Researcher: The target is a DUF6894 domain-containing protein from an unclassified Bosea: MPLYRFAVTDGQHLDRTDAIELSSETVAVKEAHRALAELIADLPNGARAELRISVENETGEAIYQAQLTFRGEAIFAGREKDGETKL

The starting antibody Fv is: VH: QVQLVQSGAEVKKPGASVKVSCKAFGYRFQLHDIHWVRQAPGQGLEWVGWISPLVGYANYAQKFQGRVTMTRDTSISTAYMELSRLRSDDTAVYYCARKNSRLDAFDIWGQGTMVTVSS VL: DIQMTQSPSSVSASVGDRVTIACRASESIGTELNWYQQRPGKAPQLLIYAASSLHSGVPSRFSGSGSGTDFTLTINSLQPEDFATYYCQQSYSQPLTFGGGTKLEIK

Structure prediction before any mutation:
Amino acid sequence: MPLYRFAVTDGQHLDRTDAIELSSETVAVKEAHRALAELIADLPNGARAELRISVENETGEAIYQAQLTFRGEAIFAGREKDGETKL
Amino acid sequence: QVQLVQSGAEVKKPGASVKVSCKAFGYRFQLHDIHWVRQAPGQGLEWVGWISPLVGYANYAQKFQGRVTMTRDTSISTAYMELSRLRSDDTAVYYCARKNSRLDAFDIWGQGTMVTVSS
Amino acid sequence: DIQMTQSPSSVSASVGDRVTIACRASESIGTELNWYQQRPGKAPQLLIYAASSLHSGVPSRFSGSGSGTDFTLTINSLQPEDFATYYCQQSYSQPLTFGGGTKLEIK
């Protein structure tokens, strides 16, 4: 059964899983997409993130890479003193 | 501060199952693998397996294959280990540990969860 | 599976002594060897990773050496808080395995 590793970076922090048995490259790619989406789910209000995930084969070669760029901003409805940036 | 906090001690009868939780604080939970290690009373350390919180997949030591399940809930930064069909020689303290991929070592350990299996 | 053999299984020593603990792997693991300290009733704590690298916050009286199959942990000038059990652990291949432990007791 094929082995894959997932390497994730946010530009400052890099982590790599140990080898994981998955049935196919197609499954590994879907898991990489899911992981990226899940990583943004708990970001704080006003967050920016640039996340990259690589799928590596048994020999450590990257066979797939995806990047997600996220920017969330609060949109203020009331009136406060300005100084807050919107869009 | 970075820490792992585990659920409390359990007493079980043979044949039952136990599920131990391990909650992460002070770091991005998905970014480091969680390993489980047990220690029978007066004995050494035994590796049980690991889970990637990033992708939710786990590998187990052959000895536990078919009896152990490792899961995680990223919304509460918590990993779980469930061991089924318990027997008396499963009596041990069960630790979760974070594997730091840069060090290739367990740099943060939970406090341990005592699981006692007795009739 | 890679077997890890520690020796001695226990050692009695006095404060101020130099203690050396050996760990042997059943096959070459390069430098992928870690050392942990476990005080009674506590979780293990990382001391040394990559055979010889001192983990942050660990006193400099601890040191590690070795490569391939033979590794040592050395404690220079033993302190009262060093009475514990020490484990080596290979990180080279799964299943990850630990040595049997070395219990360090006060004489």

Modeller: None of these binders has been made or tested, so structures and outcomes alike are predictions.

Researcher: Numbering each chain sequentially, what does heavy-chain R102G in CDR-H3 do?

Modeller: It is predicted to be neutral, so the starting design remains the running best. The arginine only grazes target H13 and L14, and glycine makes no lasting contact. The long, charged side chain seems to contribute little.

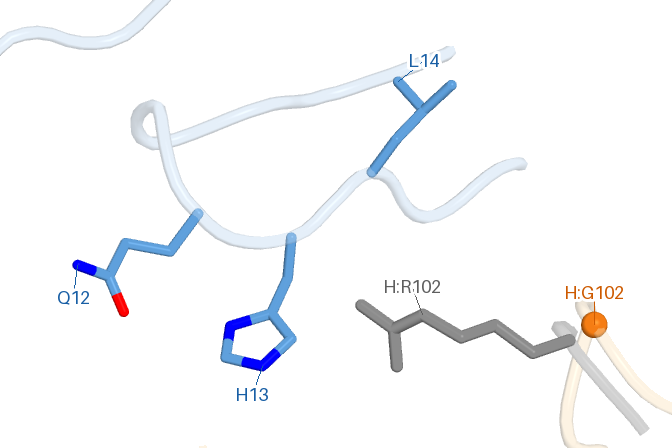
Heavy-chain R102G near target Q12, H13 and L14, with the old side chain gray, the new one orange and target residues blue. In every panel, a dashed line is a polar contact in that particular model; the text goes by what most predictions agree on, which may be fewer bonds.

Researcher: What about heavy-chain D33L+S52R, in CDR-H1 and CDR-H2?

Modeller: That mutant ranks far lower and is dropped. Heavy-chain D33 hydrogen-bonds to the backbone of target D18, while heavy-chain S52 brushes target T17 and I20. The mutant cannot be placed reliably on the target. Losing a polar contact or forcing arginine into a small space could each be responsible.

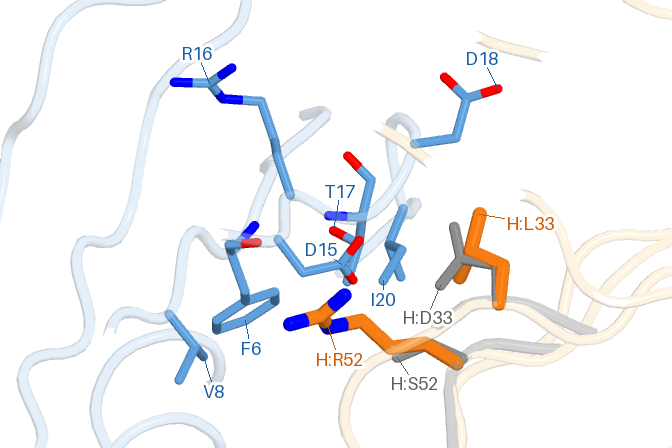
Heavy-chain D33L+S52R laid onto the earlier design's pose, near target T17, D18 and I20.

Researcher: How does heavy-chain S101I in CDR-H3 fare?

Modeller: It is predicted to be strongly deleterious, so serine stays. Its hydroxyl hydrogen-bonds to target D15, whereas isoleucine leaves the binding arrangement uncertain. A bulkier, nonpolar side chain probably makes a poor neighbour for that carboxylate.

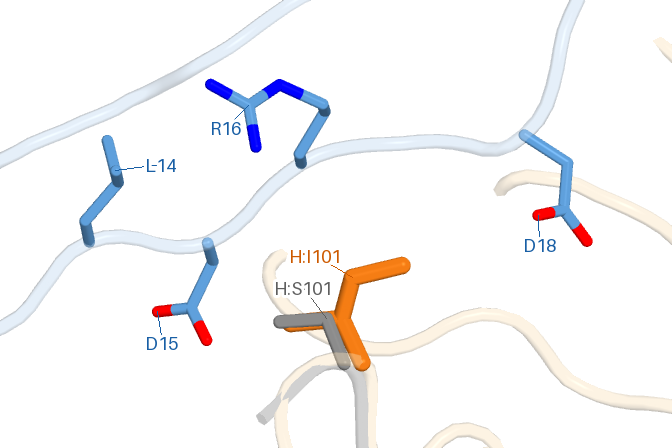
Heavy-chain S101I with target L14, D15, R16 and D18.

Researcher: And heavy-chain L54I, in CDR-H2?

Modeller: It ranks lower, and leucine is retained. Leucine rests against target V8, T17, A35 and L39, a largely nonpolar patch spanning strand and helix. Isoleucine branches closer to the backbone and may fit less well, though no dependable model shows its contacts.

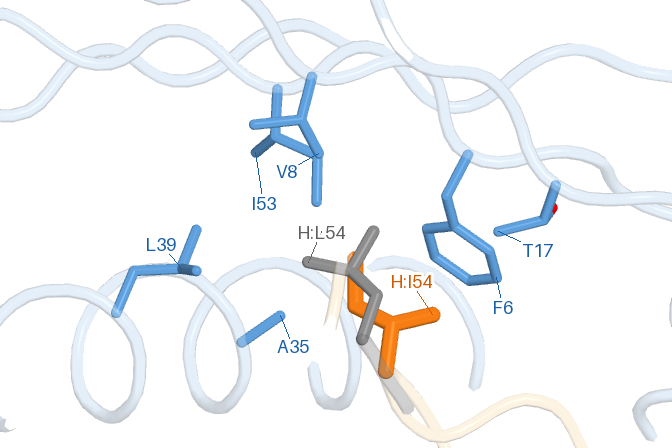
Heavy-chain L54I with target V8, T17, A35 and L39.

Researcher: What happens with heavy-chain L31W + light-chain E32A, in CDR-H1 and CDR-L1?

Modeller: The pair ranks higher and becomes the running best. Leucine contacts target V8 and D15, and the broad tryptophan ring keeps both while reaching T9, D10 and H13. Light-chain position 32 has no stable contact before or after, although removing a negative charge may suit this acidic site. Either mutation could supply the gain.

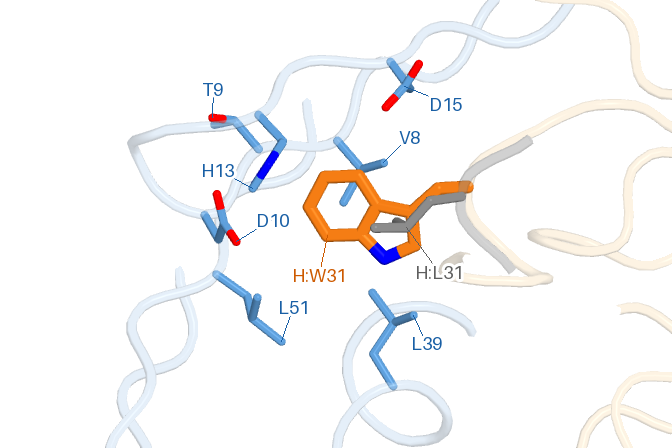
Heavy-chain L31W with target V8, T9, D10, H13 and D15.

Researcher: From there, what about heavy-chain W31I + light-chain Q94E, the latter in CDR-L3?

Modeller: This mutant ranks about level, leaving the running best unchanged. Isoleucine keeps only the contacts with target V8 and D15. Light-chain Q94 skims target D18, and glutamate puts a like charge beside it. Heavy-chain R28 loses a salt bridge to target D10, and heavy-chain Y57 loses its contact with target L22 and hydrogen bond to E31. New packing by heavy-chain R28, Y57 and R102, against target L39, E21 and H13 respectively, may compensate, but the contacts do not clearly explain the tie.

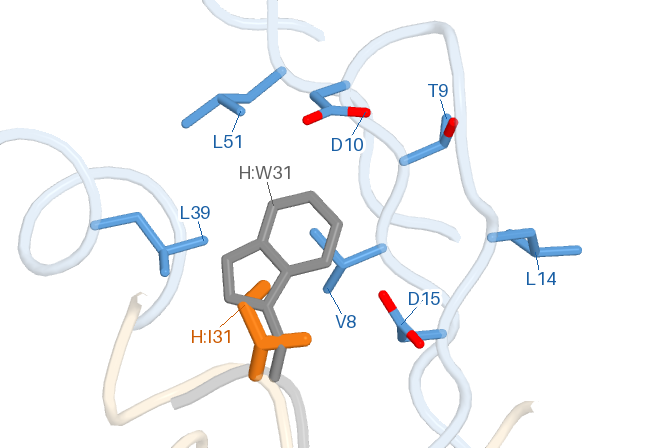
Heavy-chain W31I with target V8, T9, D10 and D15.

Researcher: How does heavy-chain L54Y compare?

Modeller: It ranks far below the running best and is discarded. Leucine here lies against target T17, A35 and L39, while tyrosine yields no trustworthy placement. Together with the isoleucine result, this suggests that the patch is selective for both size and shape.

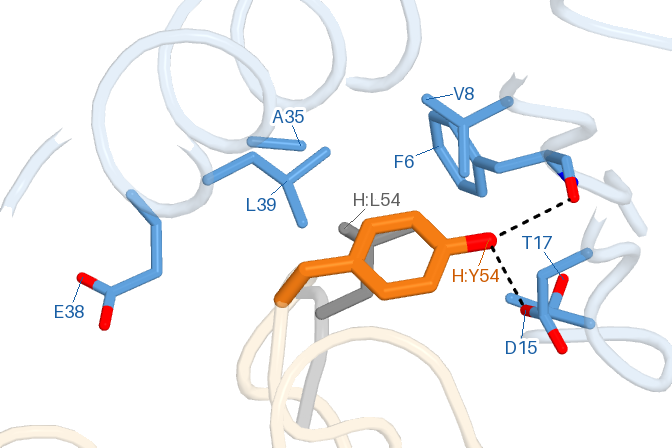
Heavy-chain L54Y with target T17, A35, E38 and L39.

Researcher: What does heavy-chain V55I+S101R do, across CDR-H2 and CDR-H3?

Modeller: The prediction is strongly deleterious, and neither mutation is kept. Isoleucine extends valine's contact with target F6 to I20 and E31. Arginine lies against target D15 but gives up serine's hydrogen bonds to that residue and the target R16 backbone. Heavy-chain L54 also loses touch with target T17. The missing hydrogen bonds are a plausible cause, though this pair cannot establish that.

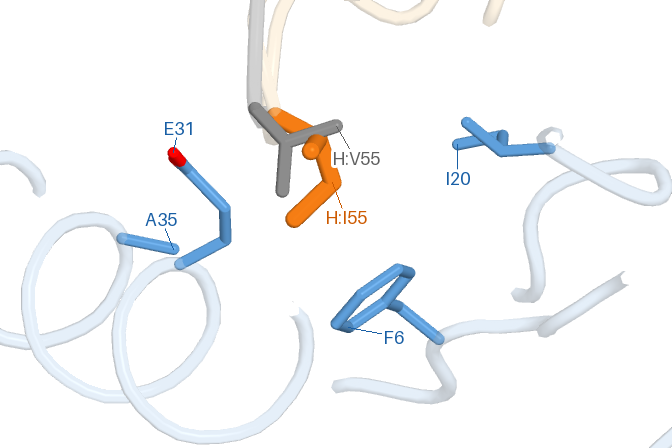
Heavy-chain V55I with target F6, I20, E31 and A35.

Researcher: And heavy-chain S52T?

Modeller: Threonine ranks lower, so the running best stands. It presses against target T17 and I20, which serine only brushes. More contact need not help, and the added methyl group may crowd this spot.

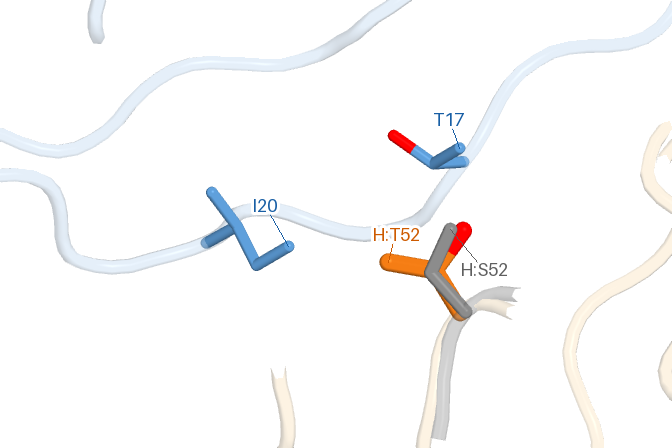
Heavy-chain S52T with target T17 and I20.

Researcher: What about heavy-chain S101R alone?

Modeller: It ranks far lower and is set aside. Serine bonds to target D15 and the R16 backbone, whereas this mutant has no reliable bound arrangement. Arginine is therefore enough to cause a large drop, despite the nearby acid. Since isoleucine also fares badly, the position appears to need a small hydrogen-bonding side chain.

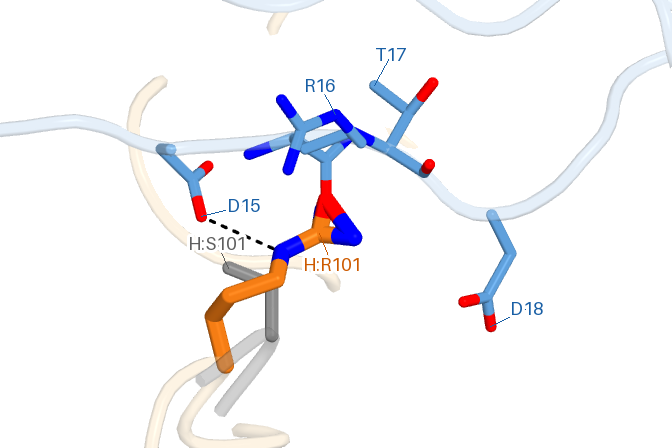
Heavy-chain S101R with target D15, R16, T17 and D18.

Researcher: How does heavy-chain Q30R+V55L, in CDR-H1 and CDR-H2, come out?

Modeller: It is predicted to be neutral and is not carried forward. Arginine keeps glutamine's contact with target L39 and adds a salt bridge to D42. Leucine reaches target I20 and E31 as well as valine's partner, F6. Heavy-chain W31 gains contact with target L39 and heavy-chain H35 hydrogen-bonds to target D18, but heavy-chain L54 loses target T17. Why the additions bring no net benefit is unclear.

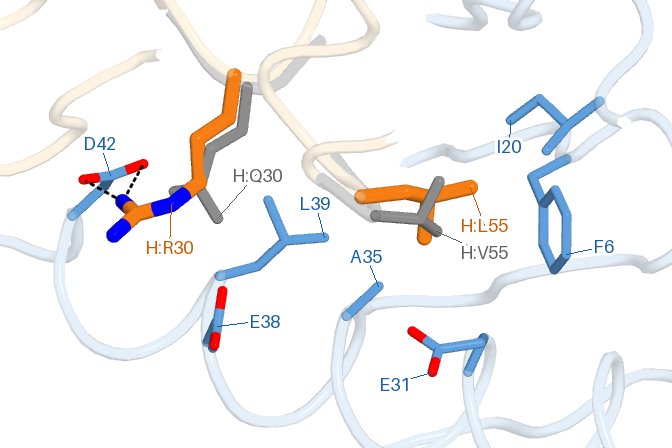
Heavy-chain Q30R+V55L with target F6, I20, E31, L39 and D42.

Researcher: What is the effect of light-chain Q94R?

Modeller: It is predicted to be beneficial, and this mutant becomes the running best. Glutamine hardly reaches target D18, while the longer arginine hydrogen-bonds to the backbone of target A19. Its positive charge may also suit the acidic surroundings, though no salt bridge is modelled for it.

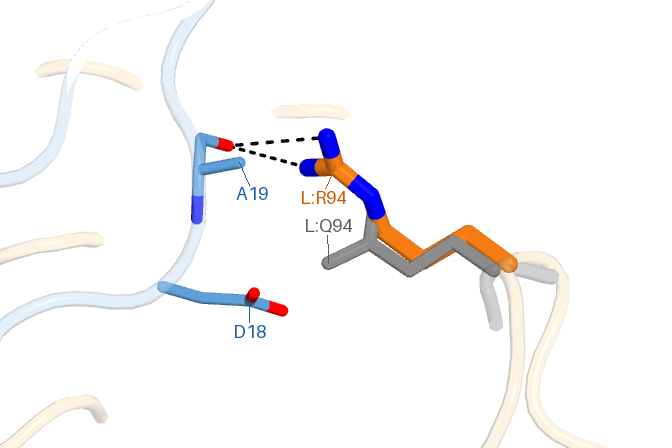
Light-chain Q94R with target D18 and A19.

Researcher: And heavy-chain R28L + light-chain R94Y, in CDR-H1 and CDR-L3?

Modeller: The combination ranks far lower, so both arginines stay. Leucine forfeits the salt bridge to target D10 and finds no stable partner. Tyrosine trades the target A19 backbone bond for packing and a hydrogen bond with D18. Heavy-chain S101 also loses its contacts with target R16, although heavy-chain W31 gains target L14 and heavy-chain V55 gains target E31. Removing positive charges opposite an acidic surface probably hurts, but each mutation's share is unknown.

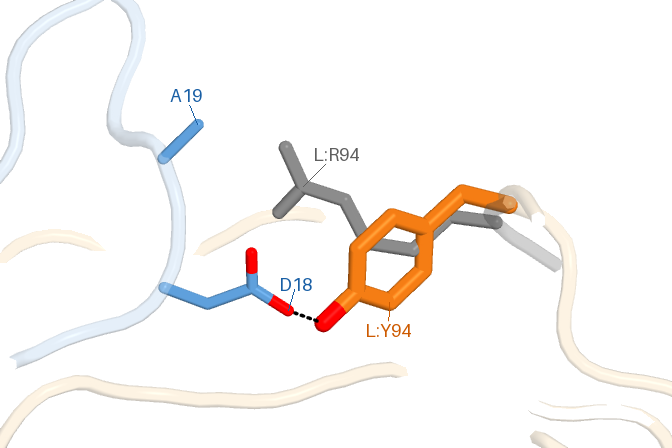
Light-chain R94Y with target D18 and A19.

Researcher: What does heavy-chain S52A do?

Modeller: Alanine ranks higher and joins the running best. It settles against target T17, where serine makes only glancing contact with T17 and I20. With threonine and the arginine-containing pair both ranking lower, the likely explanation is a tight space that suits a methyl group and has little use for a hydroxyl.

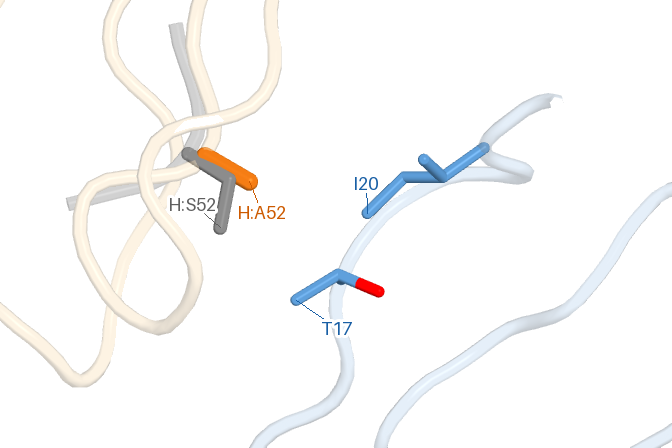
Heavy-chain S52A with target T17 and I20.

Researcher: And heavy-chain A58S, in CDR-H2?

Modeller: The ranking is essentially unchanged, and alanine stays. Neither residue makes sustained contact with the target, so the added hydroxyl seems to have nothing there to engage.

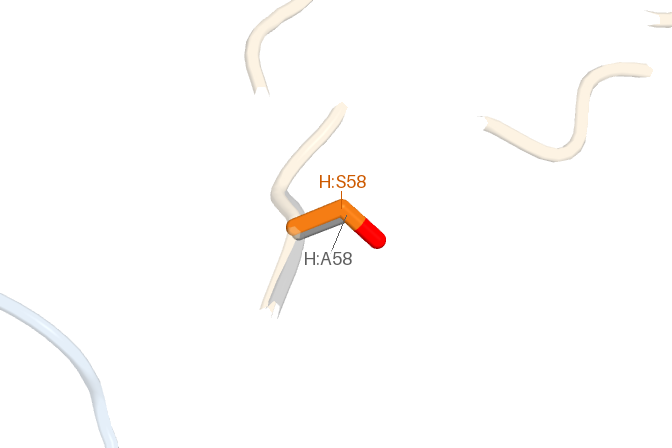
Heavy-chain A58S, with no target residue close enough to be drawn.

Researcher: Which design is best overall?

Modeller: The one carrying heavy-chain L31W+S52A and light-chain E32A+Q94R. It ranks far higher than the start, and its interface is predicted with confidence: VH: QVQLVQSGAEVKKPGASVKVSCKAFGYRFQWHDIHWVRQAPGQGLEWVGWIAPLVGYANYAQKFQGRVTMTRDTSISTAYMELSRLRSDDTAVYYCARKNSRLDAFDIWGQGTMVTVSS VL: DIQMTQSPSSVSASVGDRVTIACRASESIGTALNWYQQRPGKAPQLLIYAASSLHSGVPSRFSGSGSGTDFTLTINSLQPEDFATYYCQQSYSRPLTFGGGTKLEIK

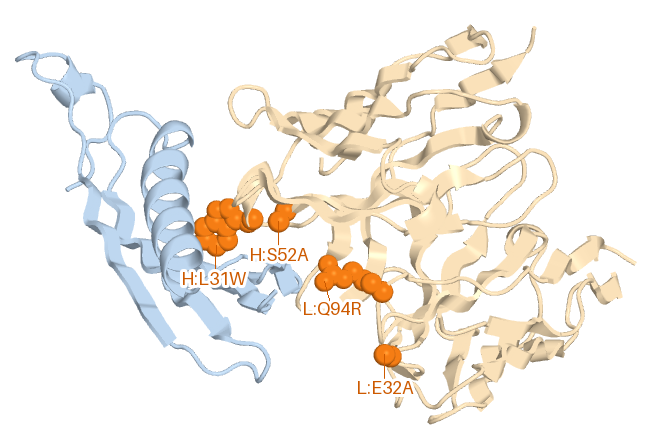
The final complex, with the target pale blue, the binder pale orange and the side chains that differ from the start as orange spheres.

Researcher: What does this target want from a binder?

Modeller: The predictions favor closely fitted nonpolar packing, with positive charges facing the target's acids. In the heavy chain, L54 meets target T17, A35 and L39, V55 meets target F6, and little A52 fits against target T17. Heavy-chain W31 covers the patch around target V8 and D15, though its own benefit is never isolated. Heavy-chain W50 and Y57 set aromatic rings against target I20, with the tyrosine also hydrogen-bonding to target E31, but neither is varied.

Heavy-chain R28, R72 and K99 form salt bridges with target D10, E38 and D18, respectively. The target backbone offers further hydrogen bonds, at R16 to heavy-chain S101, at D18 to heavy-chain D33 and at A19 to light-chain R94.

In the heavy chain, the predictions argue against anything larger than serine at 52, isoleucine or tyrosine at 54, and bulky replacements for S101. They also disfavor giving up heavy-chain R28 and light-chain R94 together. Across these mutants, a side chain's fit appears to matter more than how much of the target it touches.